# Interface mutations in a minibinder against a DUF982 domain-containing protein

The target is a DUF982 domain-containing protein from the Rhizobium/Agrobacterium group. Its binding site is largely helical, with hydrophobic side chains interspersed among charged and polar ones.

Target sequence: MRNLDEPALPPHIRRDWDKMHRMKTFLEKTFGPTELAIVETALGEWIDEANVERQSPEAELAAAIVINLFREGNDTVPAMRKAISAHRGLNDLRHP

The binder has 82 residues in three helices and starts from this sequence: SEEIVREILEGALLILTFISAMLAAEGGDPELIEMVKSVREKIKKILQKPDFDDEEVEEAFDEAYEAAKKYVEEAERRRRRR

Folding the sequences together gives this model.
Amino acid sequence: MRNLDEPALPPHIRRDWDKMHRMKTFLEKTFGPTELAIVETALGEWIDEANVERQSPEAELAAAIVINLFREGNDTVPAMRKAISAHRGLNDLRHP
Amino acid sequence: SEEIVREILEGALLILTFISAMLAAEGGDPELIEMVKSVREKIKKILQKPDFDDEEVEEAFDEAYEAAKKYVEEAERRRRRR
């Protein structure tokens, strides 16, 4: 998620940005802003290390796994990093 | 500008991916699950194109916004049942 509150964007892009920001706010209401930040950070790090594209099927499955790991009690970034590094399903998704 | 739109689309796709995972784990409304899948596929197809059509992008964001809104409304309803 990129945006802090001062985008100098063309009007049509600003509308898209506003909608994406509102969607994030909805998810924060149900998932929690701290919780979302933890899973976003952990998934982003895994995606970067795995050399997969964010729109790939691998990234979609990884997102589901990361959410499940969080729900199992891994509620900090260090805990999530440890759980992710040990998870066989995530390790199998990495591209060489 | 197209790079900015790509980043915004990828952000929306990530949000919808989390919503899809939550719905699957909780056995959410099948109609909402299908709606989320449909919007995610639409966004993925847009991201594969070399150029973005403004109307296609706006339509995808409208649909993504409605899916996210329905998700939060359903989650709030479930909390009130406790």
């Amino acid at each position: 998620m990129r945006n802090l509150d001062e985008p100098a964007l063309p009007p049509h892009i600003r509308r898209d940005w506003d909608k994406m920001h509102r969607m994030k706010t909805f998810l924060e209401k149900t998932f929690g802003p701290t919780e979302l930040a933890i899973v976003e950070t952990a998934l982003g790090e895994w995606i970067d290390e795995a050399n997969v594209e964010r729109q790939s099927p691998e990234a979609e499955l990884a997102a589901a796994i990361v959410i499940n790991l969080f729900r199992e009690g891994n509620d900090t970034v260090p805990a999530m990093r440890k759980a992710i590094s040990a998870h066989r399903g995530l390790n199998d998704l990495r591209h060489p | 500008s197209e790079e900015i739109v790509r980043e915004i689309l990828e952000g929306a796709l990530l949000i919808l991916t989390f919503i899809s995972a939550m719905l699957a784990a909780e056995g959410g409304d099948p109609e909402l699950i299908e709606m989320v899948k449909s919007v995610r596929e639409k966004i993925k197809k847009i991201l594969q194109k070399p150029d973005f059509d403004d109307e296609e992008v706006e339509e995808a964001f409208d649909e993504a916004y409605e899916a996210a809104k329905k998700y939060v409304e359903e989650a709030e309803r479930r909390r009130r049942r406790r």

All structures and binding outcomes described here are computed rather than measured. Each trial introduces a mutation into the best design so far, the incumbent, and is judged against it.

## L to M at position 47

The variant with L to M at position 47 is predicted to bind about as strongly as the incumbent. Either side chain on helix 2 only grazes target Q55, and leucine stays.

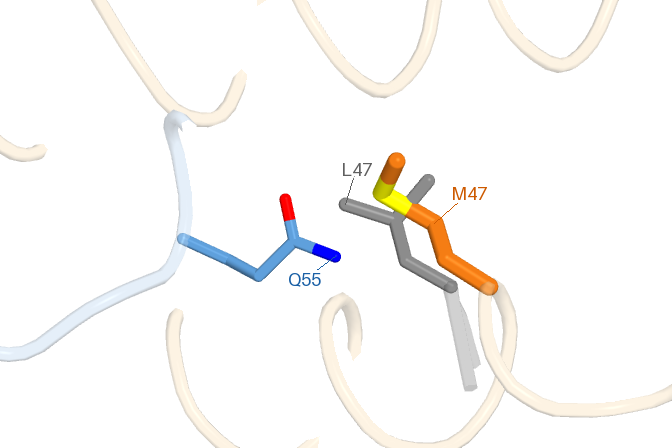
L to M at position 47 near target Q55, with the old side chain gray, the new one orange and the target blue. The close-ups each come from a single predicted structure, whose polar contacts are dashed; the discussion ignores those that don't recur across predictions.

## F to R at position 18

Assuming the binder acquires F to R at position 18, the complex is expected to be less stable. This helix 1 phenylalanine rests against target L27, L36, V39, E40, L43 and I67, whereas arginine cannot be placed reliably. A charge probably suits this mostly hydrophobic patch poorly.

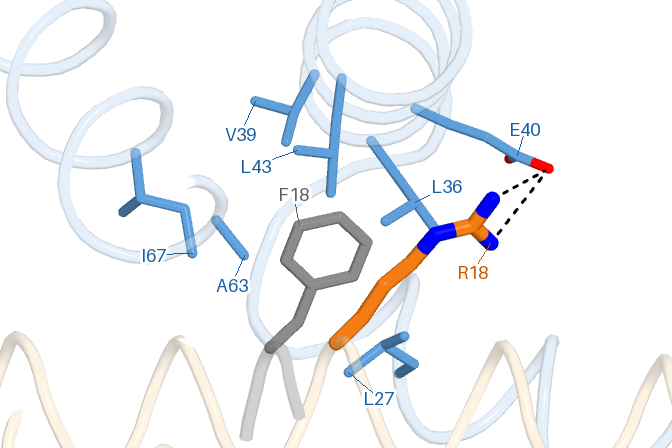
F to R at position 18 among target L27, L36, V39, E40, L43 and I67.

## E to T at position 7

When E to T at position 7 enters the binder, predicted affinity holds. Helix 1 loses a salt bridge to target R2 and threonine finds no lasting partner, suggesting that the bridge contributes little. The incumbent stands.

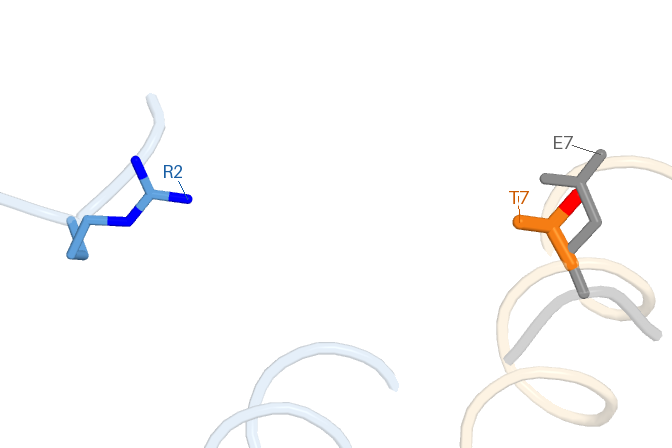
E to T at position 7 near target R2.

## L to W at position 14

Introducing L to W at position 14 is predicted to tighten binding, and the mutation is carried forward. Leucine on helix 1 only brushes target E40 and L43, while tryptophan lies against L43, I47 and R54 and hydrogen bonds to E40. The indole plausibly helps by combining a broad nonpolar face with a hydrogen bond donor, although helix 3 contacts also shift.

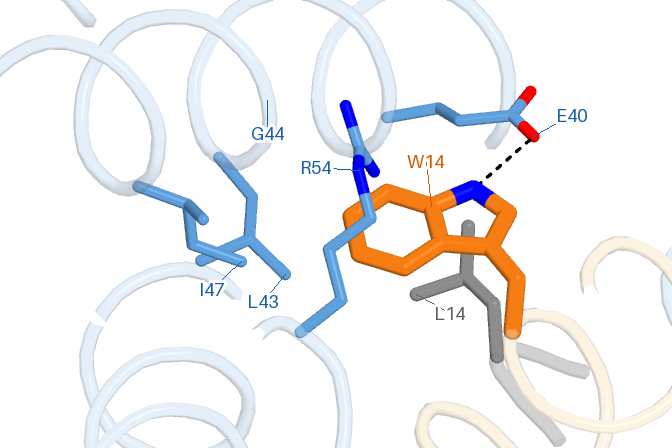
L to W at position 14 among target E40, L43, I47 and R54.

## F to L at position 18

If F to L at position 18 is made, the variant is expected to match the incumbent, which stays. Leucine keeps target L27 but gives up L36, V39, E40 and L43. The contacts do not explain why this loss is tolerated.

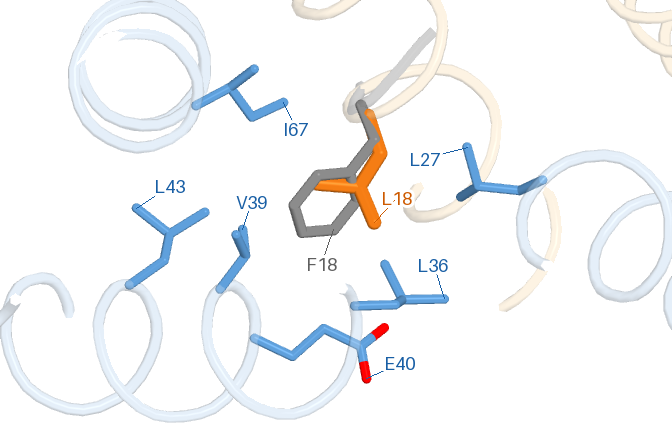
F to L at position 18 among target L27, L36, V39, E40 and L43.

## L to I at position 13

With L to I at position 13, the binder ranks alongside the incumbent in predicted binding. Both isomers meet target Q55 from helix 1. Binder A68 gains target F26 as binder A12 loses target M23, perhaps an even exchange, and the mutation is dropped.

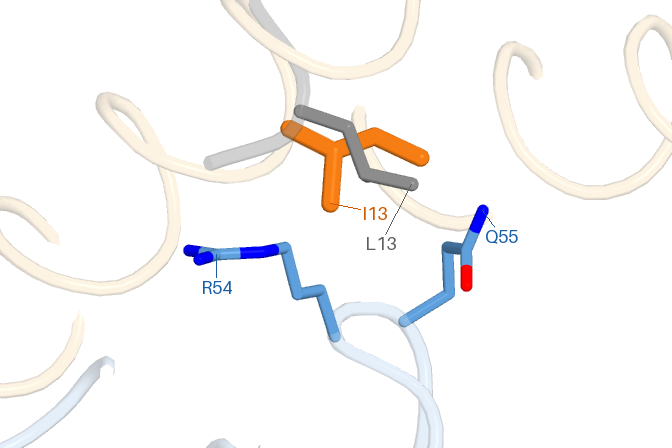
L to I at position 13 near target R54 and Q55.

## L to F at position 13

The variant with L to F at position 13 is predicted to bind more strongly and becomes the incumbent. Phenylalanine preserves leucine's contact with target loop residue Q55, which binder L47 now also engages. The flat ring may help seat this loop against the binder.

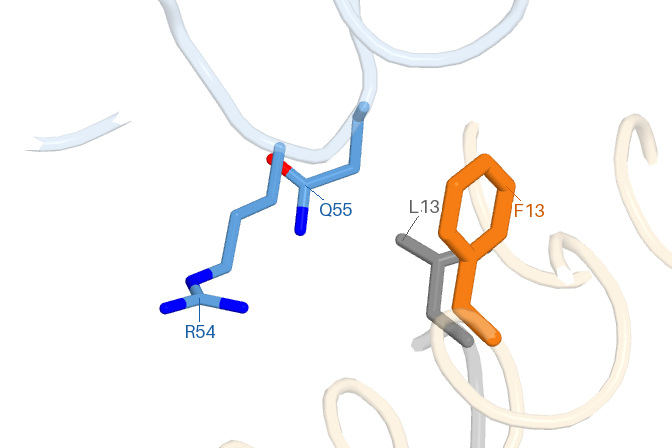
L to F at position 13 near target R54 and Q55.

## R to Q at position 79

Should the binder acquire R to Q at position 79, the modelled complex is as stable as before, so arginine stays. From helix 3, arginine contacts target T30 and hydrogen bonds to its backbone, whereas glutamine scarcely reaches it. This peripheral bond appears dispensable.

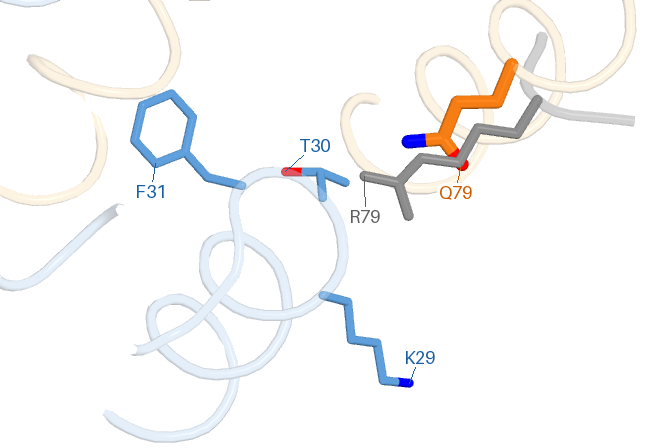
R to Q at position 79 near target K29, T30 and F31.

## F to E at position 61

When F to E at position 61 is introduced, computed affinity holds and the incumbent remains. Both residues meet target D16 from helix 3. Binder I8 loses target M20, and binder E26 loses its salt bridge to target R71. These contacts leave unexplained why an acid beside an acid carries no apparent cost.

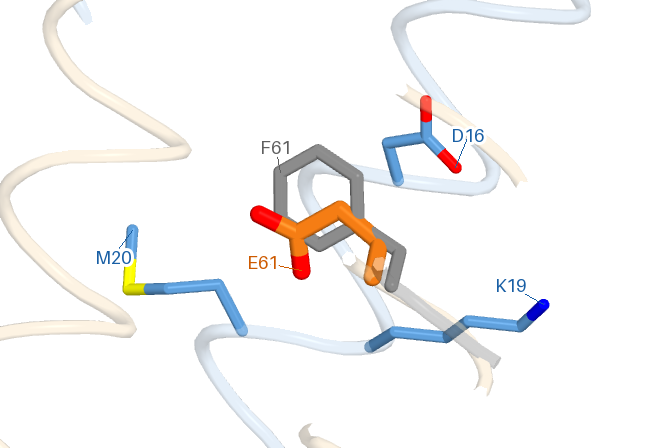
F to E at position 61 near target D16, K19 and M20.

## A to Y at position 68

Adding A to Y at position 68 is expected to make binding far weaker. Alanine on helix 3 sits against target M23. Tyrosine reaches target F26 as well, but binder A12 and L16 lose M23, and binder I8 loses target M20. Despite gains elsewhere, the bulky ring probably disrupts the close fit of helix 1.

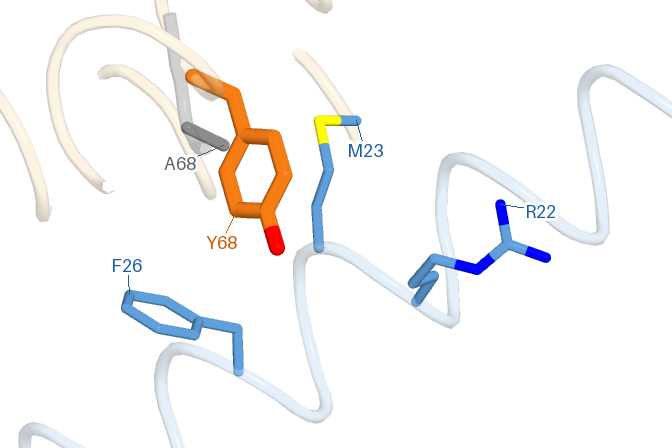
A to Y at position 68 near target R22, M23 and F26.

## F to Y at position 18

If F to Y at position 18 goes ahead, the incumbent is predicted to remain the better binder. Tyrosine retains target L27, L36, V39, E40 and L43, and binder W14 gains target A59, so lost contacts are not the explanation. Burying a hydroxyl among mostly nonpolar groups may be costly.

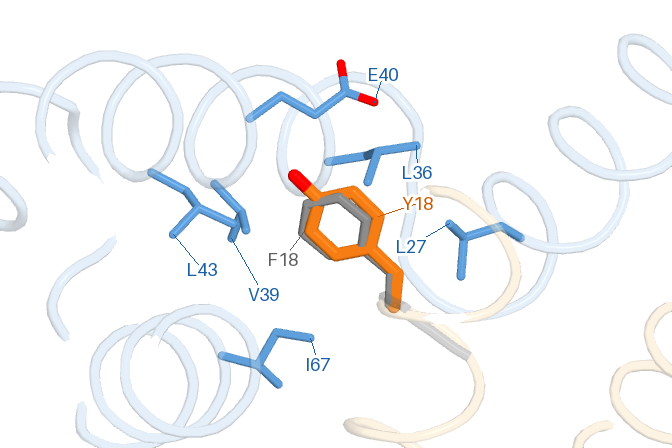
F to Y at position 18 among target L27, L36, V39, E40 and L43.

## S to W at position 1

With S to W at position 1, the binder is expected to rank below the incumbent. The terminal serine hardly meets target I13, while tryptophan covers target P10 and I13. The added contact does not account for the decline.

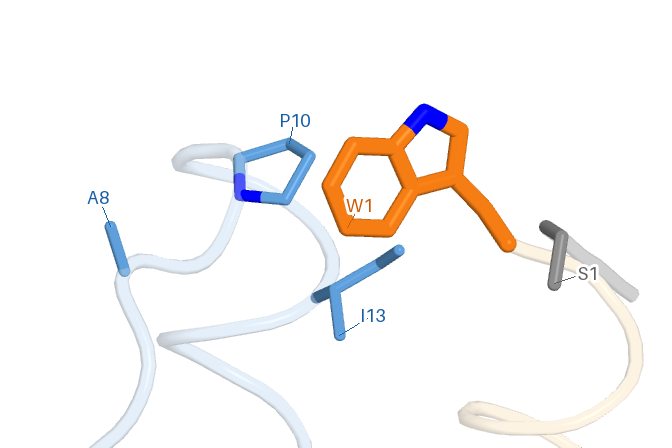
S to W at position 1 near target A8, P10 and I13.

## V to T at position 72

The variant with V to T at position 72 is predicted to bind about as well as the incumbent and is not retained. Valine on helix 3 contacts target F26 and T30. Threonine keeps F26 and hydrogen bonds to its backbone, but leaves T30, which also loses its hydrogen bond with binder Y71. These changes may cancel.

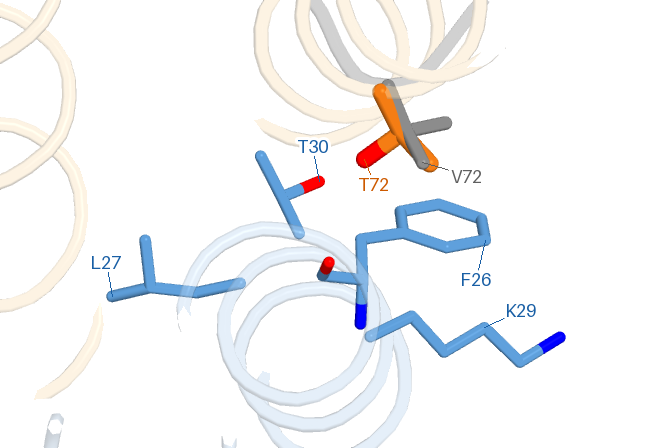
V to T at position 72 near target F26, L27, K29 and T30.

## F to M at position 61

Once the binder acquires F to M at position 61, the modelled complex is more stable, and the mutation is kept. Phenylalanine contacts target D16, whereas methionine extends to K19 and M20 too, although binder I8 loses target M20. A flexible, uncharged chain may follow this surface better than a rigid ring.

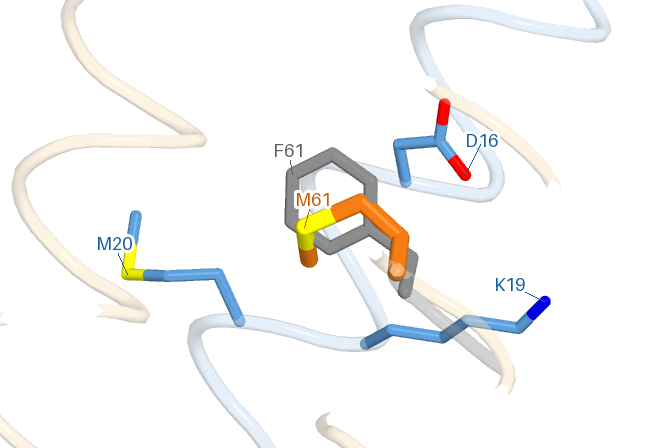
F to M at position 61 near target D16, K19 and M20.

## V to H at position 72

When V to H at position 72 is introduced, predicted affinity rises, giving a new incumbent. Where valine rests on target F26 and T30, histidine lies against F26 and K29 and hydrogen bonds to T30, while binder Y71 loses its bond to that residue. The imidazole seems to combine packing and polar contact at a reach that threonine lacks.

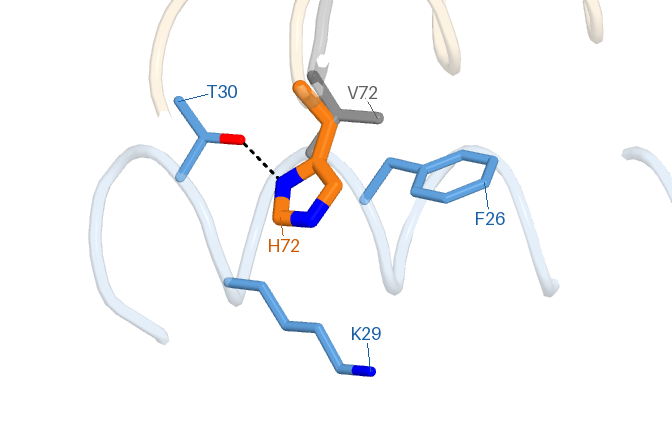
V to H at position 72 near target F26, K29 and T30.

## E to M at position 58

Adding E to M at position 58 is expected to leave binding unchanged, so glutamate stays. On helix 3 it skims target R15 and D16, while methionine settles against target H12. Neither arrangement appears decisive.

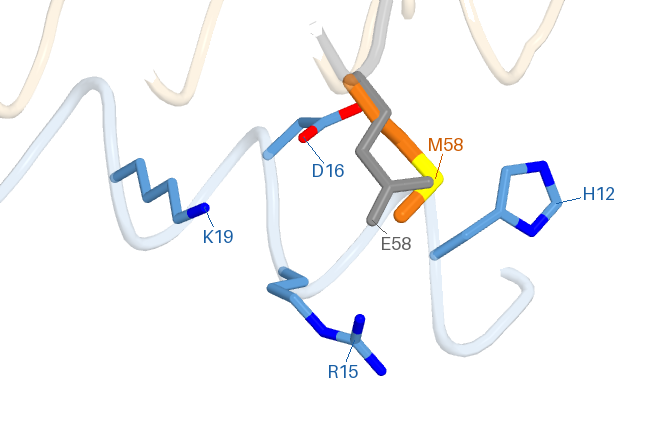
E to M at position 58 near target H12, R15, D16 and K19.

## I to V at position 8

If I to V at position 8 is made, predicted binding matches that of the incumbent, which is retained. Both side chains contact target D16 and W17 from helix 1, so isoleucine's extra carbon probably adds little.

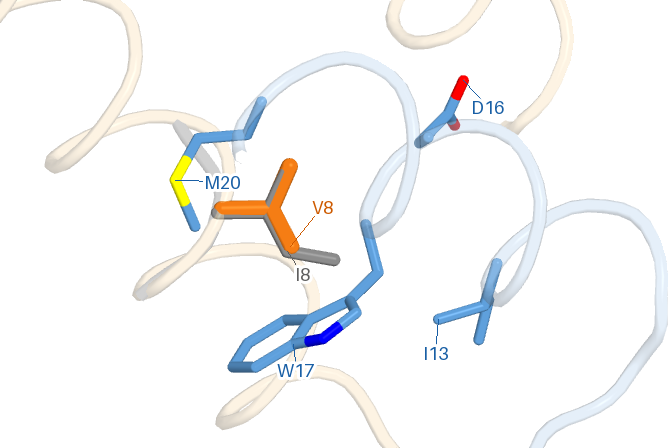
I to V at position 8 near target I13, D16, W17 and M20.

## L to I at position 16

With L to I at position 16, the binder falls far below the incumbent in predicted binding. Both isomers touch target M23, but binder K44 on helix 2 loses its contact with target Q55, including a hydrogen bond to that residue's backbone. Branching nearer the main chain may shift helix 1 and its neighbour, although the local contacts do not explain so large an effect.

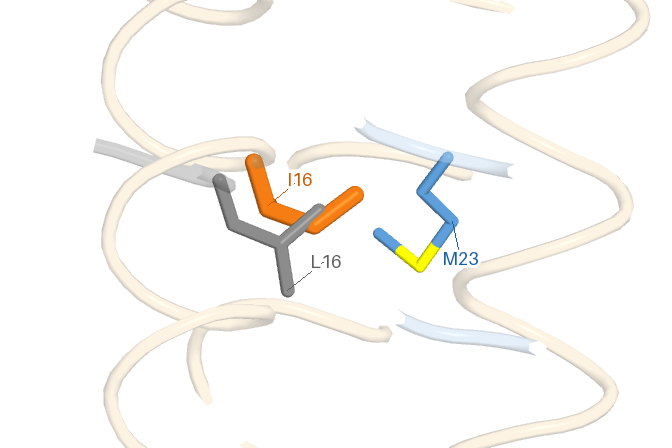
L to I at position 16 near target M23.

## M to K at position 61

The variant with M to K at position 61 is predicted to bind far less strongly than the incumbent. Lysine forms a salt bridge with target D16 but abandons K19 and M20, and binder E58 comes close to the like-charged target D16. Binder I4 shifts from target L9 to I13, while binder V5 and I8 lose target I13 and W17, respectively. The bridge apparently cannot repay the disturbed packing and repulsion.

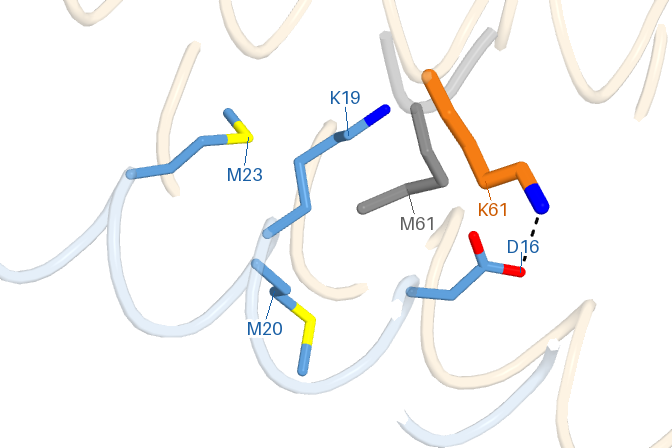
M to K at position 61 near target D16, K19, M20 and M23.

## The final design and the target's preferences

The best design combines L to F at position 13, L to W at position 14, F to M at position 61 and V to H at position 72. It is predicted to bind far better than the starting design, with a confidently modelled interface.

Final sequence: SEEIVREILEGAFWILTFISAMLAAEGGDPELIEMVKSVREKIKKILQKPDFDDEEVEEAMDEAYEAAKKYHEEAERRRRRR

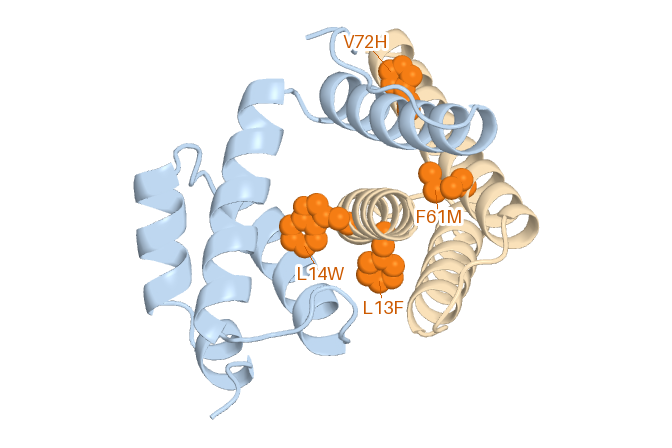
The final complex, with the target pale blue, the binder pale orange and the mutated side chains as orange spheres.

On binder helix 1, the predictions favor phenylalanine at position 13 against target Q55, tryptophan at 14 against target E40, L43, I47 and R54, and a nonpolar phenylalanine or leucine at 18. Around target M23, they favor keeping leucine at binder position 16 and a small alanine at 68. Elsewhere on helix 3, they favor flexible methionine at 61 across target D16, K19 and M20, and histidine at 72 to meet target F26 and K29 while hydrogen bonding to T30.

Binder positions 7, 8, 47, 58 and 79 tolerate the substitutions tried. The predictions disfavor tryptophan at 1 and arginine or tyrosine at 18, and weigh most heavily against isoleucine at 16, lysine at 61 and bulky tyrosine at 68.